This site on a DUF1499 domain-containing protein from Gemmatimonadota mixes two kinds of chemistry. Aromatic and aliphatic side chains lie among arginines and aspartates, largely in loops, so a binder has to cover nonpolar surface while accommodating charges of both signs. The binder here is a helical minibinder of 81 residues. All structures and effects described are computed, and none has been confirmed by experiment.

Target sequence: MSLTNPGEALRPCRPTPNCVSTEATNLQHRMAPLPFHGTAERAQADARAALLQEPRMRLVLDRPGYIRAEARSRVFRFVDDVEVVVDSTAKLVRFRSASRVGRDDLGVNRARMERFSQRFRAITEAHGE

Starting binder sequence: MSEEEIRKLALAILLAKKQGDIDLAQELMYLLFKRGGDEAEEKFSELKKIYGDKFDPNDPEFKKNAEEAIKKAKAELKKLQ

Modelled complex:
Amino acid sequence: MSLTNPGEALRPCRPTPNCVSTEATNLQHRMAPLPFHGTAERAQADARAALLQEPRMRLVLDRPGYIRAEARSRVFRFVDDVEVVVDSTAKLVRFRSASRVGRDDLGVNRARMERFSQRFRAITEAHGE
Amino acid sequence: MSEEEIRKLALAILLAKKQGDIDLAQELMYLLFKRGGDEAEEKFSELKKIYGDKFDPNDPEFKKNAEEAIKKAKAELKKLQ
């Protein structure tokens, strides 16, 4: 299998505001991907650690280059899907965070990934990278 | 969902957001969707525009209705667990 752009594993956002993606072109959904300088394996470990700092975040799949997680509310079992791709060629962590249902997420998906981005940077800085 | 039910839940969402309880506000948004689907969410979007500039969390009528709606919604959310 060849994915010439690993971000292609990330589905496009639906035309609802409850999605953010590094692969989106429109401003409603777009967020900047995260550069890294070490190995892809370290970047993935740092991304995993950053994800797990969120409350009620559970990893569903964690394989080389790709993490899928679920961010749950206190009441509902499934609220938002979070996916992370480690693009070793471009040296970028790409991501998508989206609610499964509804339309208006009150900015939750963007806020989550802003915190993820800040935590990822902090973790990589702790490694001296 | 009736328009009255949508209005009350919308006030609950706005109150929760104003109080900084974003988790509750999001759960109430999901409840709105589960009970009323896209139509209820569209009506919420319209009501948010109407109340967004005029929402006063200390208005006794809005506060009473929003607090009652939060209480009812929490009970419904508990049943979905």

Each step applies one or two substitutions to the running best, initially the starting binder, and compares the variant with it.

## Step 1: A25W and E41I

There is reason to expect that A25W and E41I together make binding much weaker. Binder Ala25, in helix 2, only grazes target Leu106, while Glu41, in helix 3, lies against target Gly102 and Arg103 and hydrogen-bonds to the backbone of Arg103 and Asp104. The variant cannot be placed reliably. Isoleucine cannot form those bonds and tryptophan may crowd the interface, but their effects are not separated. Both are discarded.

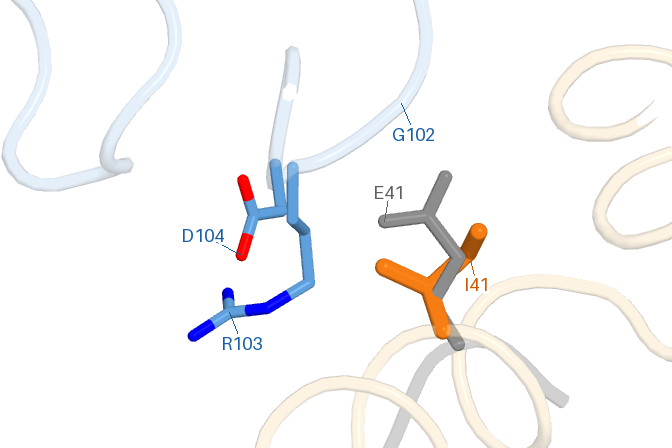
E41I near target Gly102, Arg103 and Asp104, with the old side chain gray, the new one orange and target residues blue. Dashes in these pictures mark polar contacts in a single prediction; some don't hold up in repeat predictions, and the text doesn't count them.

## Step 2: Q26Y and E27L

Relative to the running best, Q26Y with E27L gives a much poorer predicted binder. In helix 2, Gln26 hydrogen-bonds to target Asp80 and contacts Val108, and Glu27 hydrogen-bonds to target Ser73 and the Val75 backbone. No dependable pose emerges for the variant, which is dropped. Lost polar pairing or added bulk could be responsible.

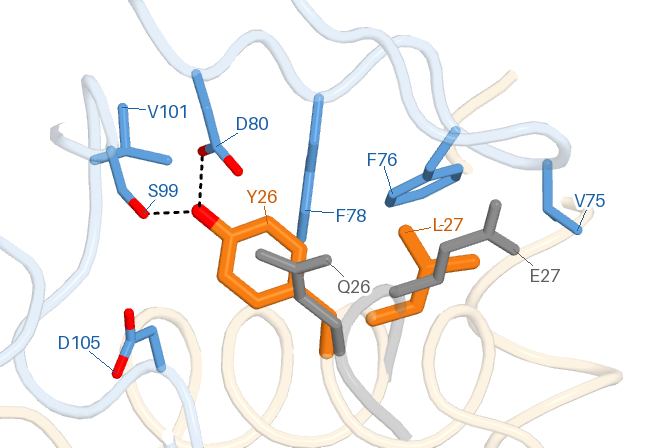
Q26Y and E27L with target Val75, Phe76, Phe78 and Asp80.

## Step 3: Q26K

The Q26K variant's predicted affinity is lower than that of the running best. Lysine could in principle replace the glutamine's hydrogen bond to target Asp80 with a salt bridge, but the binding geometry becomes uncertain, leaving no contacts to explain the loss. Gln26 stays.

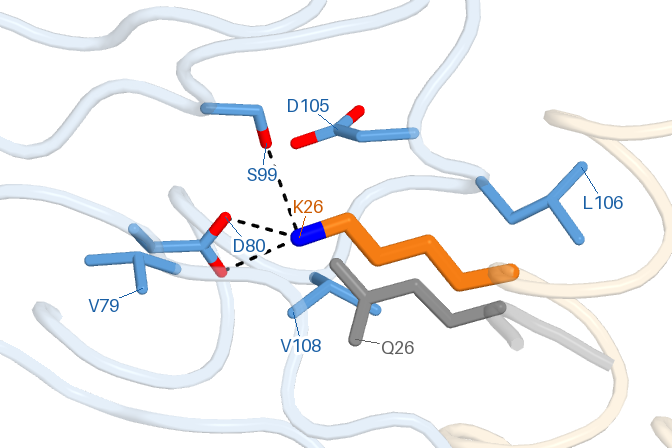
Q26K with target Asp80, Ser99 and Val108.

## Step 4: Y30R

Y30R is expected to make binding neither stronger nor weaker. Tyr30, in helix 2, rests against target Phe76. Arginine instead contacts Phe78, forms a salt bridge with Asp80 and hydrogen-bonds to Ser99. The new interactions seem only to compensate for the lost aromatic contact, and Tyr30 is retained.

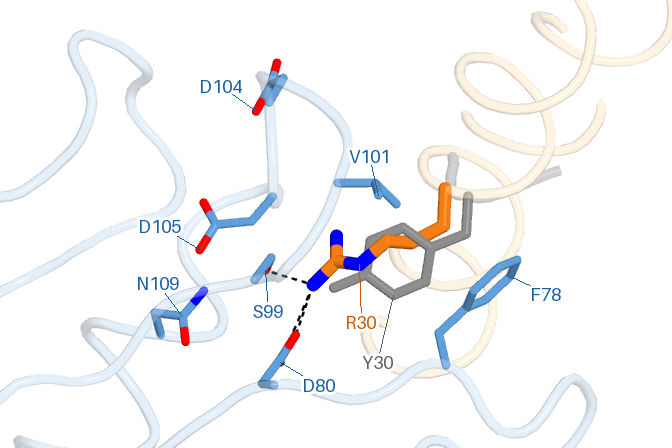
Y30R with target Phe78, Asp80 and Ser99.

## Step 5: M29R and E41Y

M29R with E41Y makes a far poorer binder than the running best, according to the prediction. Met29, in helix 2, lies against target Asp104 and Leu106, beside the residues that Glu41 engages. The variant has no well-defined placement and is rejected. Altering both contacts with this loop may be too disruptive, although the step alone cannot apportion the loss.

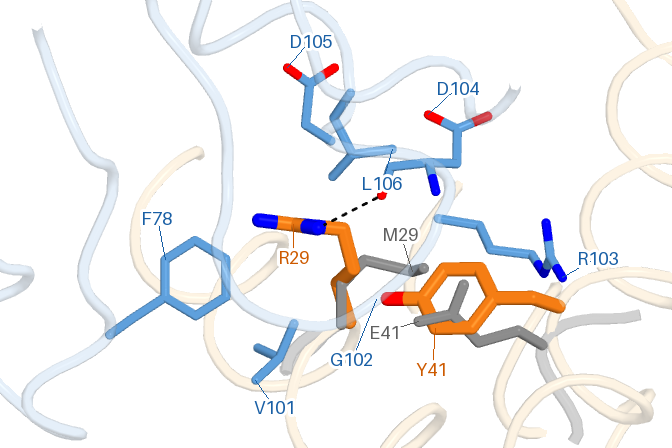
M29R and E41Y with target Gly102, Arg103, Asp104 and Leu106.

## Step 6: Q26E and D53E

Computed affinity is lower for the variant carrying Q26E and D53E. Binder Asp53, in helix 3, has no stable target contact, whereas Q26E puts a negative charge at the position facing target Asp80. Repulsion is plausible, but the pose is too uncertain to show it. Neither substitution is kept.

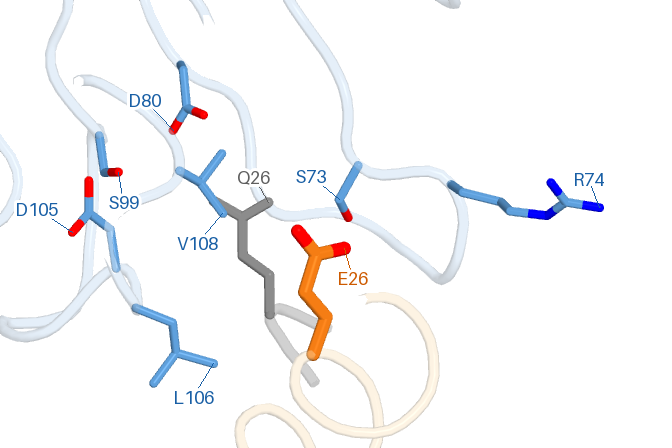
Q26E with target Asp80, Ser99 and Val108.

## Step 7: F44L

There is reason to expect that F44L weakens binding. Phe44, in helix 3, makes only marginal contact with target Asp104, yet the leucine variant cannot be docked with confidence. So small a contact does not explain the result; the ring may help support the binder's helices. Phe44 stays.

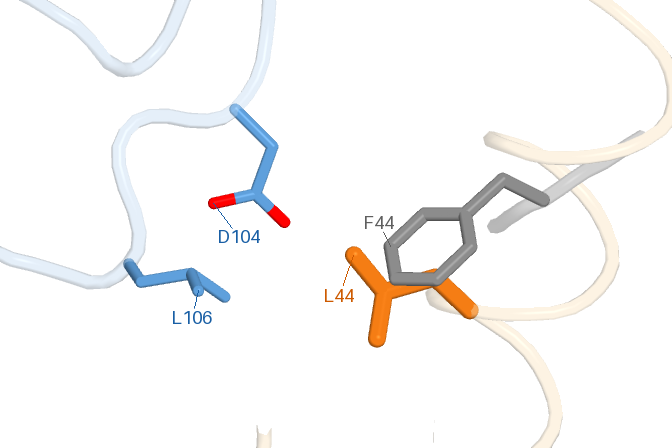
F44L with target Asp104 and Leu106.

## Step 8: E41Y

E41Y alone gives a poorer predicted binder than the running best, again without a reliable pose, and is discarded. Tyrosine probably cannot reproduce the carboxylate's hydrogen bonds to the target backbone at Arg103 and Asp104. The loss is smaller than in step 5, suggesting that M29R added to it there.

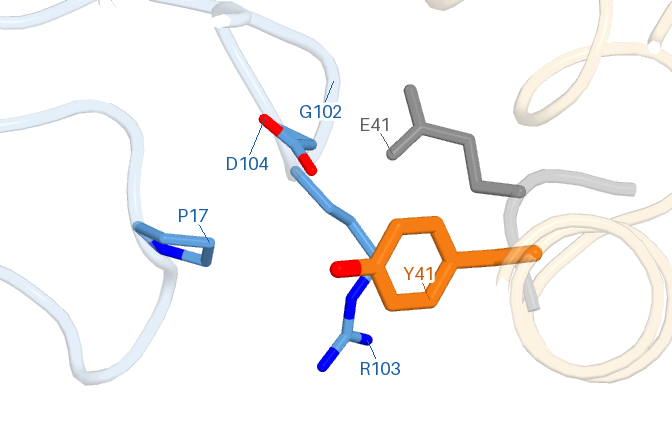
E41Y with target Gly102, Arg103 and Asp104.

## Step 9: E42L

The E42L variant's modelled affinity is about the same as that of the running best. At this helix 3 position, glutamate and leucine both merely brush target Arg103, so there is apparently little to gain or lose. Glu42 is retained.

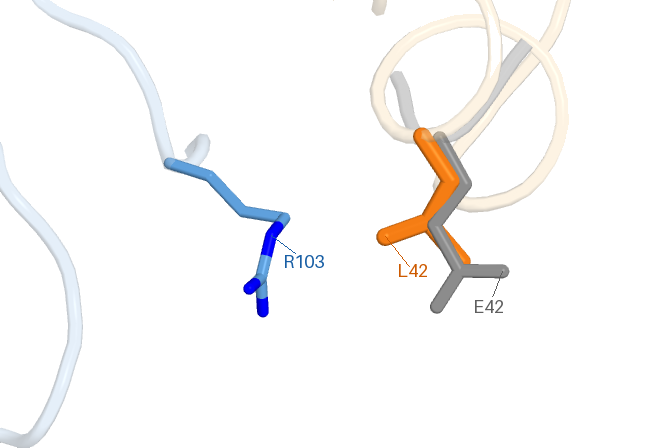
E42L beside target Arg103.

## Step 10: K48P

K48P is expected to make binding weaker. Lys48, in helix 3, forms a salt bridge with target Asp104, and the variant's position on the target is unresolved. Proline removes the charge and also tends to distort helices, so either effect could be the cause. Lys48 stays.

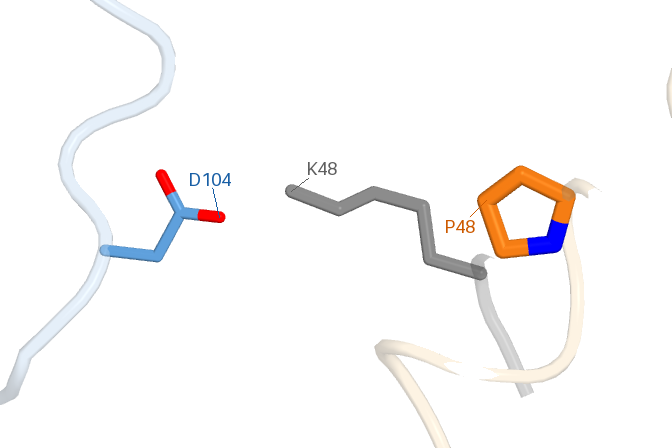
K48P beside target Asp104.

## Step 11: E41L and Q81M

Relative to the running best, E41L with Q81M is predicted to make a poorer binder. The binder's C-terminal Gln81 only skims target Val75, while leucine at 41 cannot hydrogen-bond to the target loop. The pose is unreliable and the pair is dropped. The result fits a need for Glu41, though a contribution from Q81M cannot be excluded.

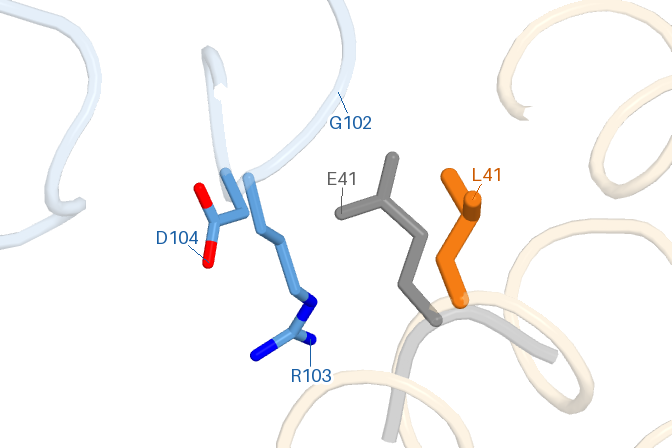
E41L with target Gly102, Arg103 and Asp104.

## Step 12: Q26E

With Q26E alone, predicted affinity is lower and no trustworthy pose is found. This substitution is therefore enough to account for step 6. Glutamate resembles glutamine in shape, but it probably repels target Asp80 where the amide donates a hydrogen bond. Gln26 stays.

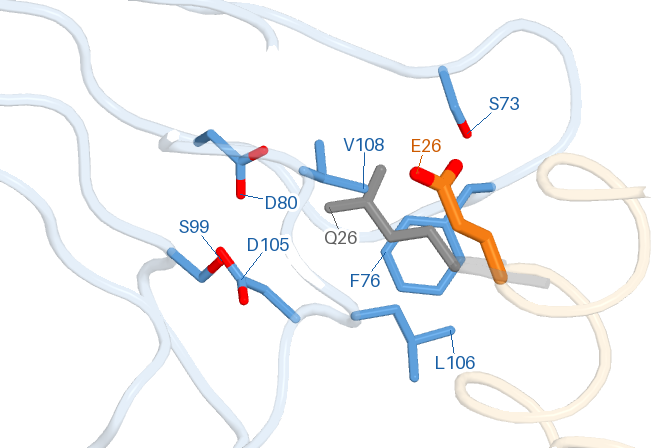
Q26E with target Asp80, Asp105 and Val108.

## Step 13: L31N and K34R

L31N and K34R together are expected to leave binding essentially unchanged. Neither original helix 2 residue has a steady target contact. Asn31 now meets target Phe76, Arg34 meets Phe76 and Phe78, and binder Met29 gains Asp105, but Glu41 loses its hydrogen bond to the Asp104 backbone. The added contacts bring no evident net benefit, and the pair is not kept.

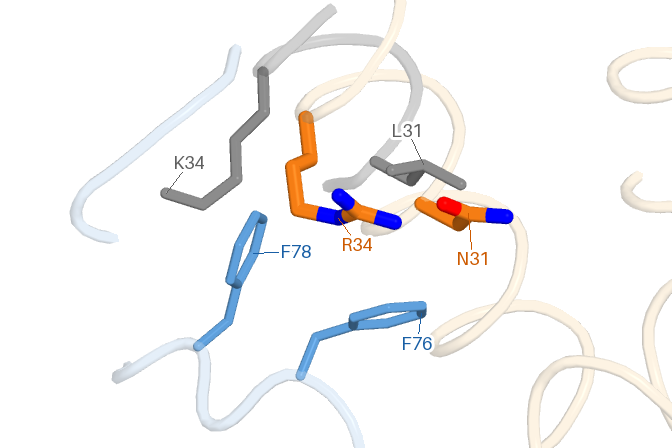
L31N and K34R with target Phe76 and Phe78.

## Step 14: Q26M

Q26M yields a binder predicted to be equivalent to the running best. Methionine gives up the hydrogen bond to target Asp80, keeps the Val108 contact and reaches Phe78, Asp105 and Leu106. Broader contact from a flexible, uncharged chain can apparently offset the lost bond. Gln26 is retained.

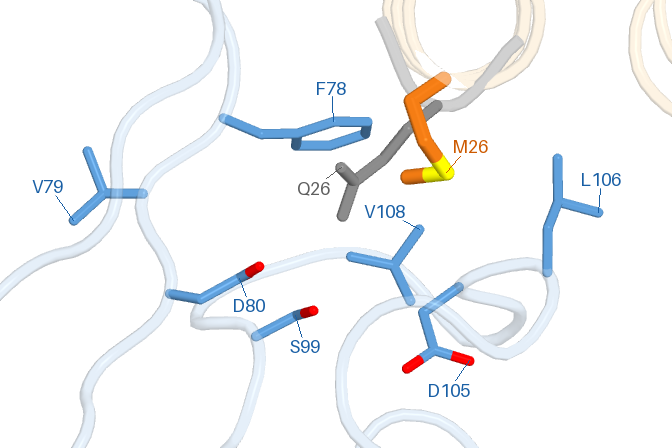
Q26M with target Phe78, Asp105, Leu106 and Val108.

## Step 15: L80Y

The L80Y variant's computed affinity is higher than that of the running best. Binder residue 80, in helix 4, contacts target Phe76 before and after, but an aromatic ring may suit that phenylalanine better. Elsewhere, binder Tyr30 gains target Ser73 and Leu31 gains Phe76, while Met29 and Glu41 lose their contacts with Asp104. The variant becomes the running best.

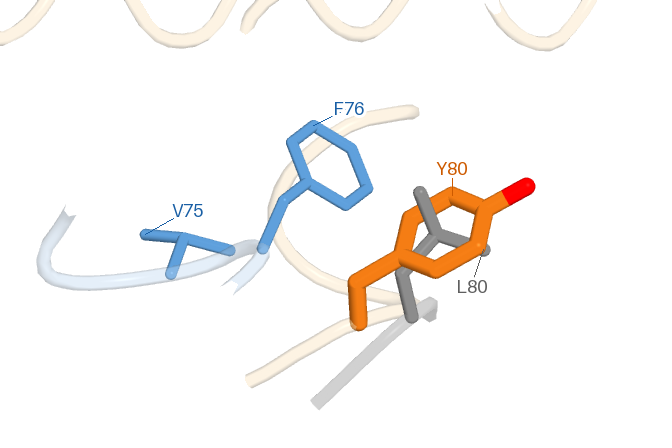
L80Y with target Val75 and Phe76, the old binder superposed on the new pose.

## Step 16: F33I and S45A

There is reason to expect that F33I with S45A makes binding stronger. In helix 2, Phe33 contacts target Val101 and Gly102, whereas isoleucine meets only Val101. Residue 45, in helix 3, has no steady target contact in either form. The contacts do not explain the gain. A smaller side chain may fit the loop better, or alanine may stabilize its helix, and both substitutions are carried forward.

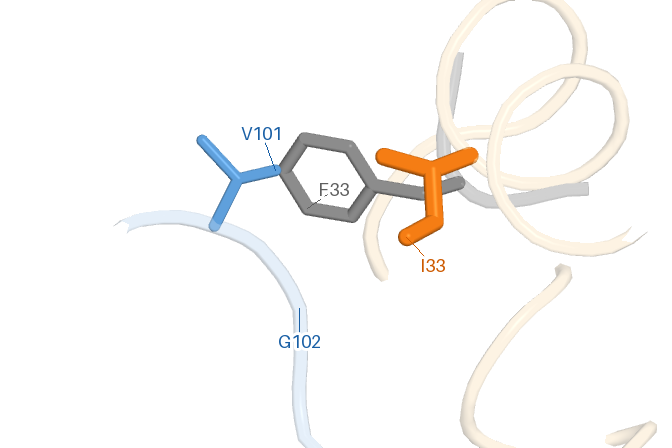
F33I with target Val101 and Gly102.

## Step 17: I22L

Relative to the running best, I22L makes a better predicted binder. Ile22, in helix 2, scarcely reaches target Val108, whereas leucine settles against it. Target Val101 also exchanges its contact with binder Ile33 for one with Tyr30. Branching farther from the backbone probably gives leucine the better fit, and this variant becomes the running best.

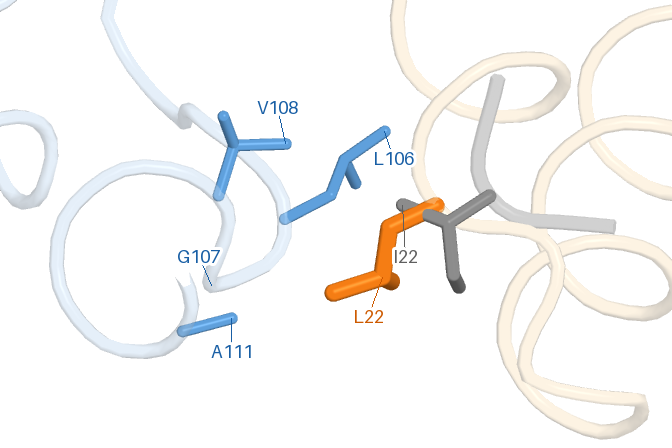
I22L with target Leu106, Val108 and Ala111.

## Step 18: Q26K

Applied to the current running best, Q26K leaves modelled affinity about the same. Lysine forms a salt bridge with target Asp80, hydrogen-bonds to Ser99 and contacts Asp105 and Val108, while binder Ala25 gains Leu106. However, Leu22 loses target Val108, and the salt bridges from binder Asp23 to Arg56 and binder Asp38 to Arg103 disappear. These changes appear to cancel, so Gln26 stays. The contrast with step 3 suggests that tolerance of lysine depends on the rest of the binder.

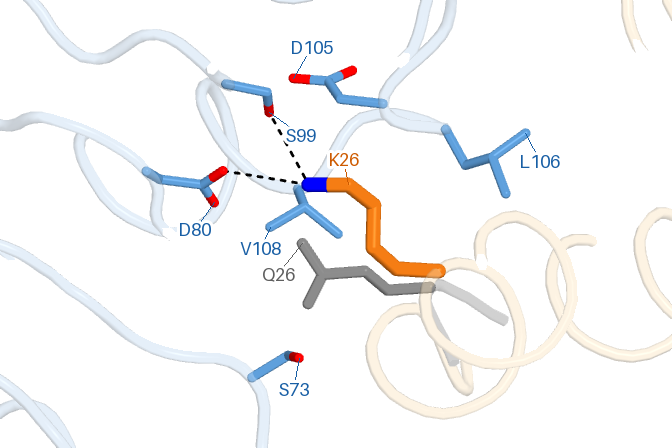
Q26K with target Asp80, Ser99, Asp105 and Val108.

## Step 19: L22K

L22K is expected to make binding weaker. Lysine gives up the leucine's contact with target Val108 and only grazes Ala111, while target Val101 reverts from binder Tyr30 to Ile33. A charged side chain seems poorly suited to this nonpolar patch, and Leu22 is retained.

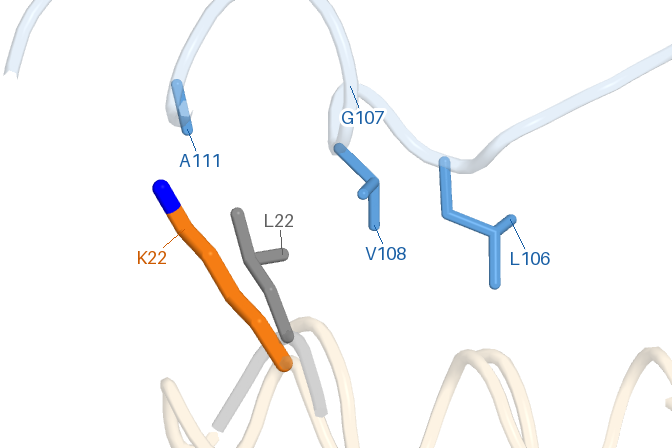
L22K with target Val108 and Ala111.

## The resulting design

The best design overall is that of step 17, carrying I22L, F33I, S45A and L80Y. It is predicted to bind far better than the starting binder, and its interface is modelled with confidence.

Final binder sequence: MSEEEIRKLALAILLAKKQGDLDLAQELMYLLIKRGGDEAEEKFAELKKIYGDKFDPNDPEFKKNAEEAIKKAKAELKKYQ

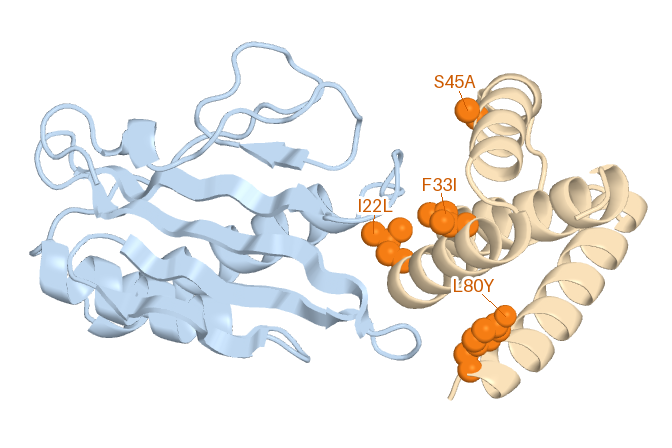
The final complex, with the target pale blue, the binder pale orange and side chains that differ from the start as orange spheres.

## What the target asks of a binder

The predictions favor nonpolar coverage of two regions. Target Phe76 is surrounded by binder Tyr30, Leu31, Lys34, Leu77 and Tyr80, with tyrosine preferred to leucine at 80. Target Leu106 is met by binder Ile13, Lys17, Met29 and Phe44, and nearby Val108 favors leucine at 22 over isoleucine or lysine. Ile33 and Ala45 are supported only as a pair.

Polar contacts accompany this packing. Binder Glu27 hydrogen-bonds to target Ser73 and the backbone from Arg74 to Phe76, and Glu41 to the Arg103 backbone. Salt bridges join binder Asp23 to target Arg56, Asp38 and Glu42 to Arg103, and Lys48 to Asp104, although few of these are tested individually. Opposite target Asp80, glutamine at 26 serves well, methionine is comparable, and lysine is tolerated only in the later background.

The predictions argue against glutamate at 26, leucine at 44, proline at 48 and nonpolar or aromatic replacements for Glu41. They also give little reason to add contacts for their own sake, since several variants gain new ones without any computed improvement in binding.